# Reshaping a nanobody against a MarR family regulator

The target is a MarR family winged helix-turn-helix transcriptional regulator from Apilactobacillus kunkeei.

Target sequence: MHPTNLQNNLISMQISVIDFLTLFKDQEMFQKDIEHEFNIRRSTASTLLKRMEDKGLIRRAESNKDARQKQVILTDLAVQYEDDIQKFKVETQQQIHSFLSDEEYASLESSLDKIIKHMGD

The binder is a 126-residue nanobody (VHH), numbered sequentially along its chain.

Starting design: QVQLVESGGGLVQAGGSLRLSCAVSGRTDGLKAYGWFRQAPGKEREFVAGIPVFYSTSYVADSAKGRFTISRDNAKNSVYLQMDSLKPEDTALYYCAAALEYFSPKRNKPSDVDYWGQGTQVTVSS

Predicted complex (target, then binder):
């Protein structure tokens, strides 16, 4: 977790949640799935999702699987953000690959994984 | 391109456990998901479990829920299938799979796979 400031963390986390929910759009997703994937406390996830709901990025819906929980569903606005994010990721990845051999790219990925792992400790 | 090499198959008694490994090599850019499929004698190849490249949340077929777990180790460029509480019905050739799109309840057919391994045999004796 980066200790820059809470506002910046919530913005970054909101983008990550949109990406995650897009990936699992074909199944019911709940707050607990976000808690587990991002290793955050229930209170943190509740605050995050409330802010996203207030921004019109998500909505809640009744569940067919578990009446005790409401689904977290992306809105059309959030889907548009995801399309823009994916376009940027693809363009960036293609640009990096244009400069690197397959071996160099694999080495870069390995190095970045080590850095991320150390930052998570 | 992408090469997928499975290992860890073998003979195991019912109720036992086995861990399959899939070594991933080659150019992996553009891959979005890894998975495991299996093919029992006389049956079509079927989805077992999938995991996206950038997340730890996985999707497991109903027949394997609660018993099988898919995971990844990015440092080792490997994908694993932990199989617990094995049944004779789990006897099959298990294939590592990689795809340019994510697996889901609606996208989990052999035709959705872009790269296959050669398979590793799992035999569960009664």
């Amino acid at each position: 977790m980066h200790p820059t400031n809470l506002q910046n963390n919530l913005i970054s986390m909101q983008i990550s949640v949109i990406d995650f929910l897009t990936l699992f759009k074909d199944q019911e997703m709940f707050q607990k799935d976000i808690e587990h994937e991002f290793n955050i406390r229930r209170s943190t996830a509740s605050t995050l999702l409330k802010r996203m709901e207030d921004k019109g990025l998500i909505r809640r819906a009744e569940s067919n699987k578990d009446a005790r929980q409401k689904q977290v569903i992306l809105t059309d606005l959030a889907v548009q953000y995801e399309d823009d994010i994916q376009k940027f990721k693809v363009e960036t990845q293609q640009q990096i690959h244009s400069f690197l051999s397959d071996e160099e790219y694999a080495s870069l990925e390995s190095s970045l994984d080590k850095i991320i792992k150390h930052m998570g400790d | 391109q992408v090469q997928l090499v499975e290992s860890g198959g073998g003979l195991v008694q019912a109720g036992g456990s086995l861990r399959l490994s899939c070594a991933v090599s080659g150019r992996t850019d553009g891959l979005k998901a890894y998975g495991w499929f299996r093919q029992a004698p006389g049956k079509e190849r079927e989805f077992v479990a999938g995991i996206p490249v950038f997340y730890s949340t996985s999707y497991v077929a109903d027949s394997a829920k609660g018993r099988f777990t898919i995971s990844r180790d990015n440092a080792k460029n490997s994908v694993y299938l932990q199989m617990d509480s094995l049944k004779p019905e789990d006897t099959a050739l298990y294939y590592c799979a990689a795809a340019l799109e994510y697996f889901s309840p609606k996208r989990n057919k052999p035709s959705d796979v872009d790269y296959w391994g050669q398979g590793t045999q799992v035999t569960v004796s009664s």

The site centers on the target's helical residues F20, L23, F24 and F38, a hydrophobic patch bordered by acidic D19 and E37 and by D26 in a loop. The nanobody approaches it with CDR2 and CDR3. All structures and effects on binding here are computed, and none has been tested by experiment.

## Y102M

The binder's Y102, in CDR3, rests against the target's L23. Can methionine do the same job?

The swap is expected to hurt, and the mutant has no reliable placement on the target. A flexible chain may cover the leucine less well than a rigid ring does.

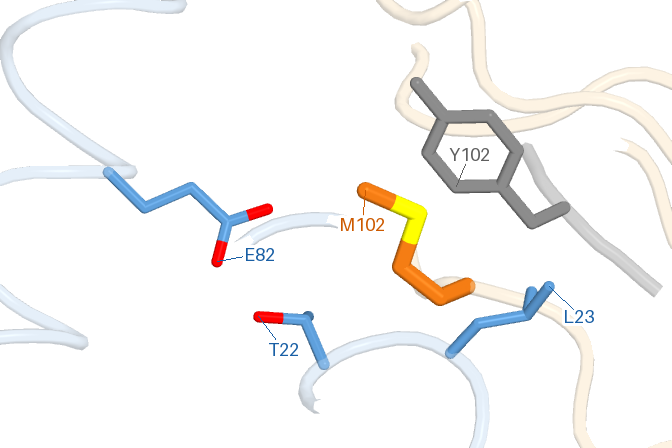
Y102M near target T22, L23 and E82, with the old side chain gray, the new one orange and target residues blue. These views use one predicted model apiece and draw its polar contacts as dashes; the discussion ignores those that don't recur across predictions.

## G30S/Y55N/P105D

The binder's G30, in CDR1, has no steady contact. Its Y55, in CDR2, hydrogen-bonds to target D19 and the S16 backbone and lies against F20, L23, E37 and F38, while P105, in CDR3, meets target D26. What do three small polar replacements do?

Together they are expected to hurt, leaving the binding position uncertain. Losing the ring or putting an acid beside D26 could each matter, but this mutant cannot separate them.

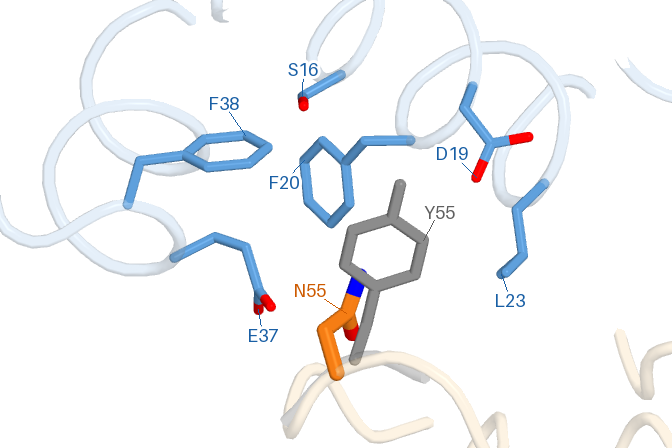
Y55N laid onto the earlier pose, with target S16, D19, F20, L23, E37 and F38.

## R27M/Y55N/Y102N

The binder's R27, in CDR1, makes no lasting contact, while Y55 covers the hydrophobic patch and Y102 adjoins target L23. How does the nanobody fare with methionine at the first and asparagine at the other two?

We expect this combination to hurt. No dependable pose emerges, perhaps because L23 loses both neighboring rings, though no single swap can be blamed.

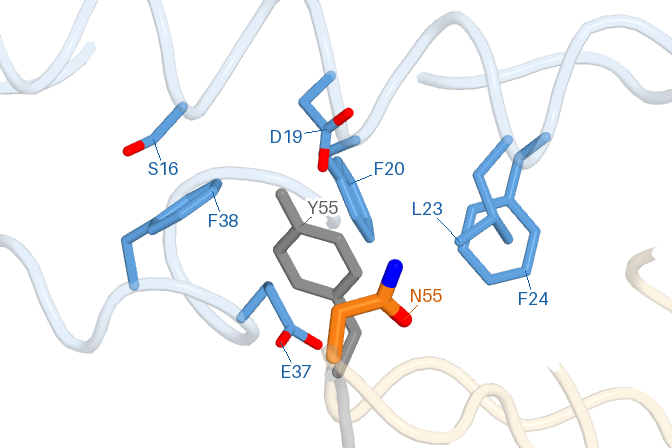
Y55N laid onto the earlier pose, with target S16, D19, F20, L23, F24, E37 and F38.

## R27S/Y55K/T57L

Here the binder's uninvolved R27 and patch-covering Y55 change along with T57, a CDR2 residue that touches target F20 and F24 and hydrogen-bonds to E37 through backbone and side chain. Will lysine suit the nearby acids, and leucine the phenylalanines?

The set is expected to hurt, and its placement is unresolved. Any new attraction may be outweighed by losing a ring and the threonine hydroxyl.

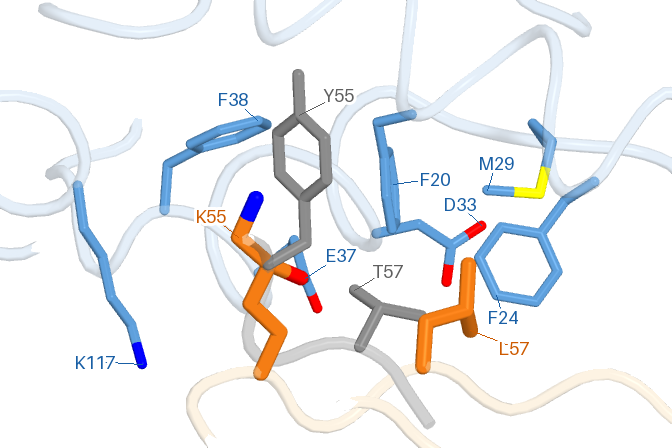
Y55K and T57L with target F20, F24, M29, D33, E37, F38 and K117.

## Y55N

The binder's Y55 both hydrogen-bonds to the target and covers its F20, L23 and F38. What happens when asparagine replaces it and nothing else changes?

Even alone, this swap is expected to hurt, with no trustworthy pose. Asparagine can form hydrogen bonds, but it probably lacks the reach and nonpolar surface to fill this space.

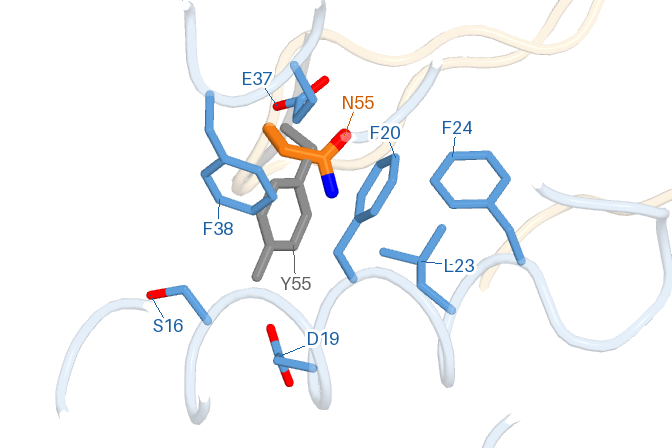
Y55N alone, laid onto the earlier pose, with target S16, D19, F20, L23, F24, E37 and F38.

## D29E/T57S/S104P

The binder's D29, in CDR1, has no steady partner, T57 contacts target F20, F24 and E37, and S104, in CDR3, grazes target D26. What comes of a longer acid, a smaller alcohol and a proline?

These swaps are expected to hurt, and the complex becomes uncertain. Serine offers the phenylalanines less surface and proline constrains the loop, but either explanation is tentative.

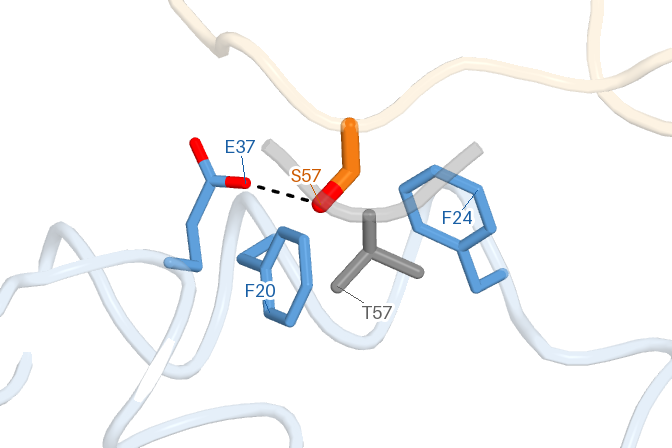
T57S with target F20, F24 and E37.

## K106I

The binder's K106, in CDR3, lies against target D26. Does a branched hydrocarbon serve there?

Isoleucine is expected to hurt, and the mutant finds no convincing position. Although the lysine forms no salt bridge in the model, its positive charge may suit this acidic neighbor.

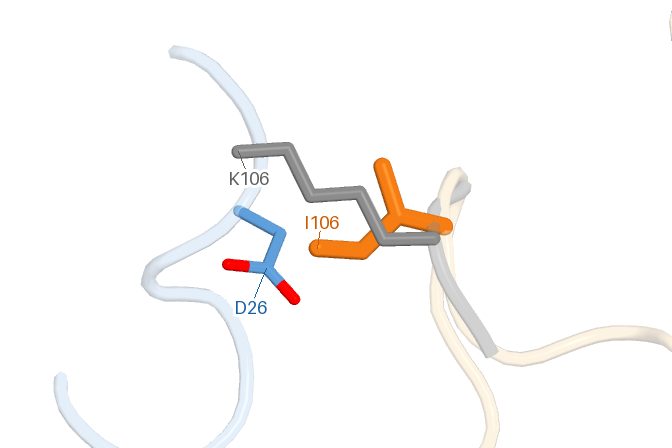
K106I laid onto the earlier pose, with target D26.

## R27G/D29I/Y59R

We are still working from the starting design, whose R27 and D29 lack steady contacts and whose Y59, in CDR2, only brushes target Q27. What if two CDR1 charges go and CDR2 gains one?

This is expected to help, and the mutant becomes the best design so far. The pose shifts. The binder's R59 forms a salt bridge with target D26, hydrogen-bonds to the L23 backbone and lies against F24. In CDR1, I29 meets target E109 and L112, and G27 lightly touches D113. Both the charge pairing and the wider footprint could contribute.

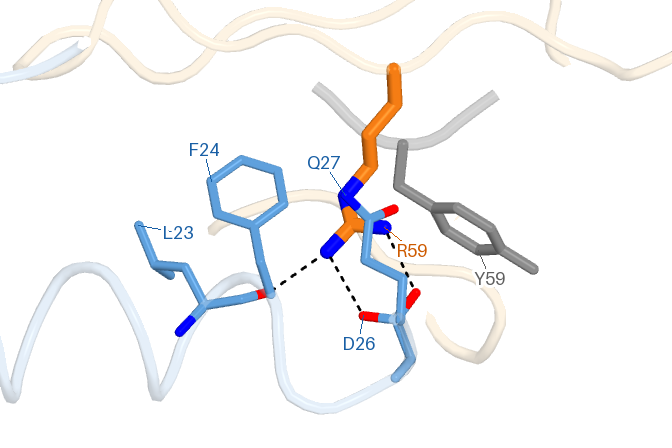
Y59R with target L23, F24, D26 and Q27.

## R59Y

The binder's R59 now engages target L23, F24 and D26. With the CDR1 swaps retained, what does restoring tyrosine do?

The reversal is expected to hurt badly, and the pose is no longer reliable. This isolates R59 as important in the current design, probably because tyrosine cannot supply its salt bridge. It does not tell us what the CDR1 swaps add.

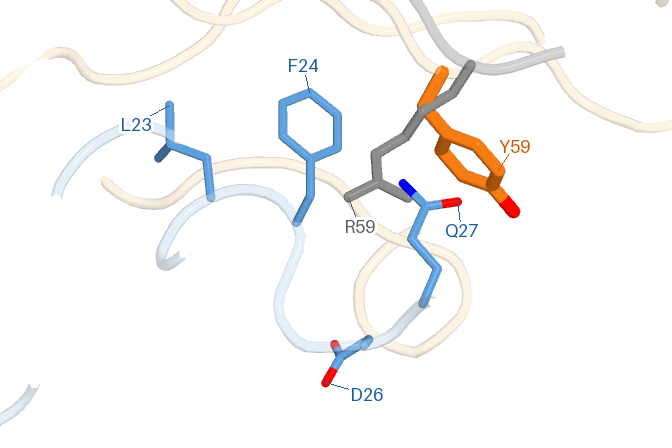
R59Y with target L23, F24, D26 and Q27.

## Y55F

In the shifted pose, the binder's Y55 hydrogen-bonds to target D19 and presses against D19, F20, L23, E37 and F38. What is its hydroxyl worth?

Removing it is expected to help, so F55 joins the best design so far. The hydrogen bond disappears, but the ring keeps all those neighbors. A partly buried hydroxyl must give up water, and its bond to D19 may not have repaid that cost.

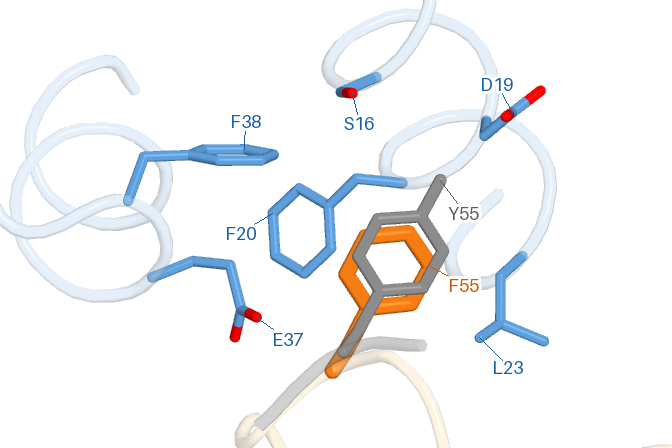
Y55F with target S16, D19, F20, L23, E37 and F38.

## F55S

The binder's F55 sits among target D19, F20, L23, E37 and F38. Now suppose we offer a hydroxyl without a ring?

Serine is expected to hurt greatly, with no credible placement. Read beside the asparagine and phenylalanine results, this suggests that the position depends on a large, flat, nonpolar surface.

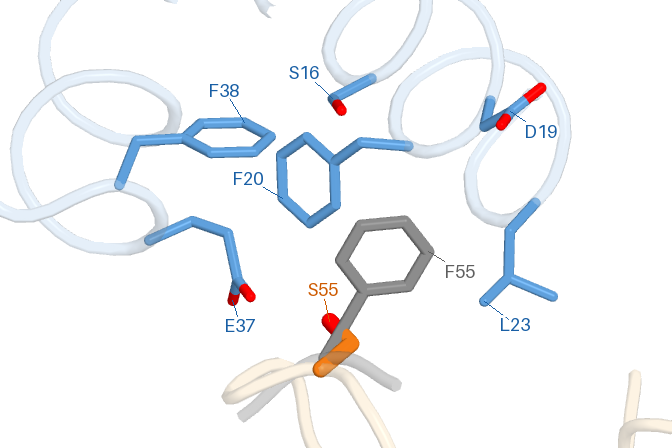
F55S laid onto the earlier pose, with target S16, D19, F20, L23, E37 and F38.

## S56A

The binder's S56, in CDR2, hydrogen-bonds to target E37 through backbone and side chain. How does alanine compare?

We expect it to hurt. The backbone bond survives, but the side-chain bond is lost. This hydroxyl, paired with a carboxylate, appears to earn its place.

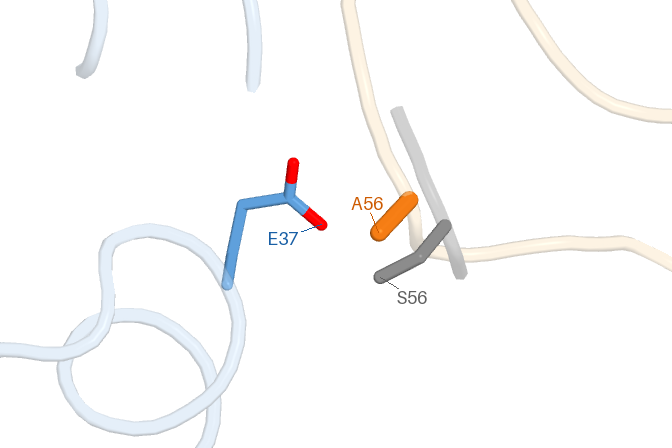
S56A with target E37.

## S56T/T57R/S104T

The binder's S56 and T57 both hydrogen-bond to target E37, T57 also touches F20 and F24, and S104 now has no steady contact. Is there room for larger side chains at all three?

The combination is expected to help, and all three swaps enter the best design so far. The binder's T56 preserves the bonds to E37. R57 loses the threonine's side-chain bond but keeps the backbone bond and the phenylalanine contacts. It also reaches target M29, hydrogen-bonds to Q27 and forms a salt bridge with D33. T104 just grazes target L23. The arginine's reach is a plausible explanation, though the gain belongs to the set.

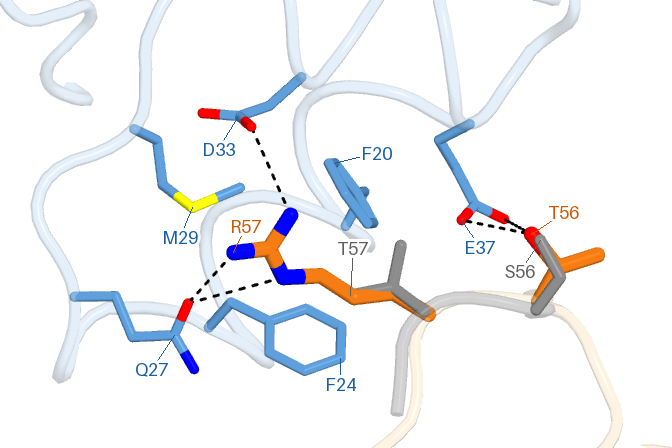
S56T and T57R with target F20, F24, Q27, M29, D33 and E37.

## R57E

The binder's R57 stretches past target F20, F24 and M29 to Q27 and D33, with its backbone bonded to E37. What follows from reversing its charge?

Glutamate is expected to hurt severely, leaving the pose in doubt. It would lose the salt bridge and probably be repelled by D33 and E37.

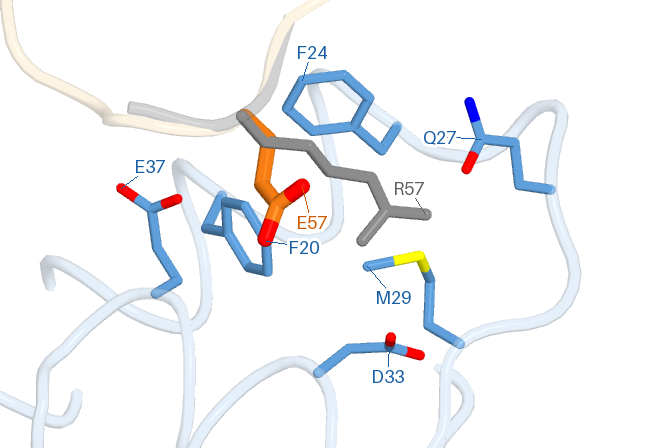
R57E laid onto the earlier pose, with target F20, F24, Q27, M29, D33 and E37.

## S58I

The binder's S58, between the CDR2 arginines, makes only glancing contact with target F24. How does a bulkier, nonpolar residue fare?

This swap is expected to hurt considerably. I58 makes no steady contact with the target. The contacts do not explain so large an effect, though the loop's shape may be involved.

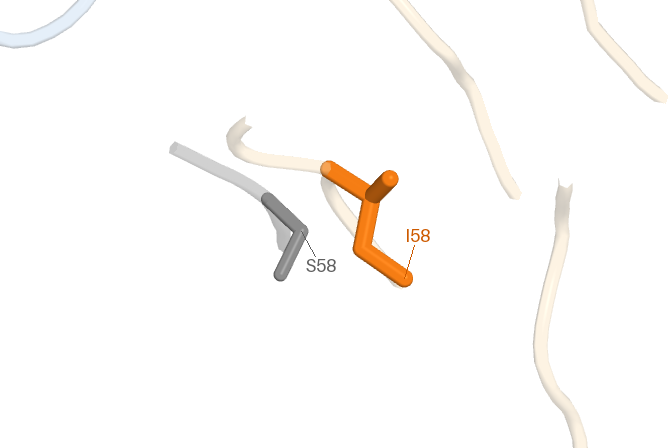
S58I, with no target residue close enough to be drawn.

## P52L

The binder's P52, in CDR2, now rests on target L23. Would leucine against leucine be an equal trade?

It is expected to hurt a great deal, and no well-defined pose remains. Proline may hold the loop in shape, or leucine may simply be too large.

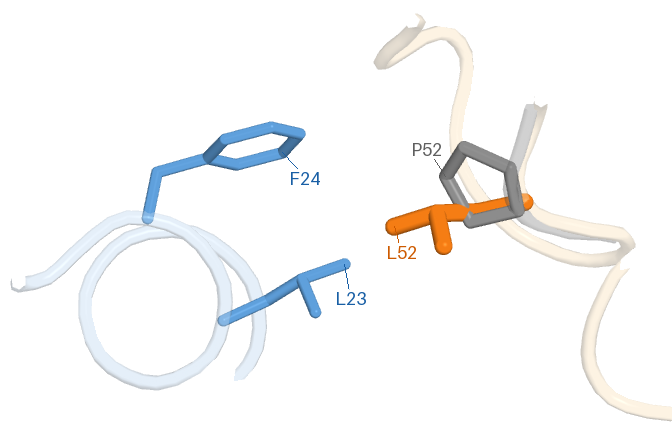
P52L laid onto the earlier pose, with target L23 and F24.

## P105M

The binder's P105 still lies against target D26. What does a longer, flexible side chain do here?

Methionine is expected to hurt substantially, with the placement again uncertain. Proline's backbone constraint may organize CDR3, which would also fit the earlier mutant containing P105D.

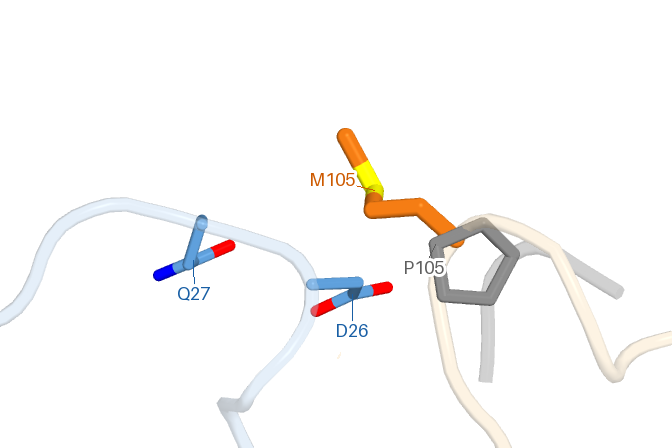
P105M with target D26 and Q27.

## R27G/D29I/Y55F/S56T/T57R/Y59R/S104T

These swaps make up the best design overall, which is predicted to bind far better than the start. Its modeled interface, where the backbone of binder T28 also hydrogen-bonds to target D113, is moderately confident.

Final design: QVQLVESGGGLVQAGGSLRLSCAVSGGTIGLKAYGWFRQAPGKEREFVAGIPVFFTRSRVADSAKGRFTISRDNAKNSVYLQMDSLKPEDTALYYCAAALEYFTPKRNKPSDVDYWGQGTQVTVSS

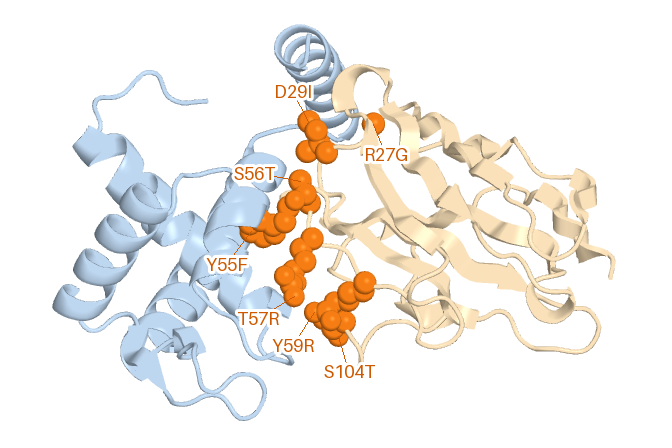
The final complex, with the target pale blue, the binder pale orange and side chains that differ from the start as orange spheres.

So what does this target want? The predictions favor a binder whose CDR2 covers the hydrophobic patch and pairs with the acids around it. Position 55 calls for an aromatic ring, preferably phenylalanine, against target F20, L23 and F38. Position 56 suits a small hydroxyl side chain for target E37. Arginines at 57 and 59 lay their long chains against target F24 and pair with D33 and D26, respectively.

Around that core, the predictions favor keeping the binder's P52, S58, Y102, P105 and K106. Its I29 extends the interface to target E109 and L112, although that swap was never assessed alone. They argue against small polar residues at 55, alanine at 56, an acid at 57, tyrosine at 59, and trading either interface proline for a larger nonpolar side chain.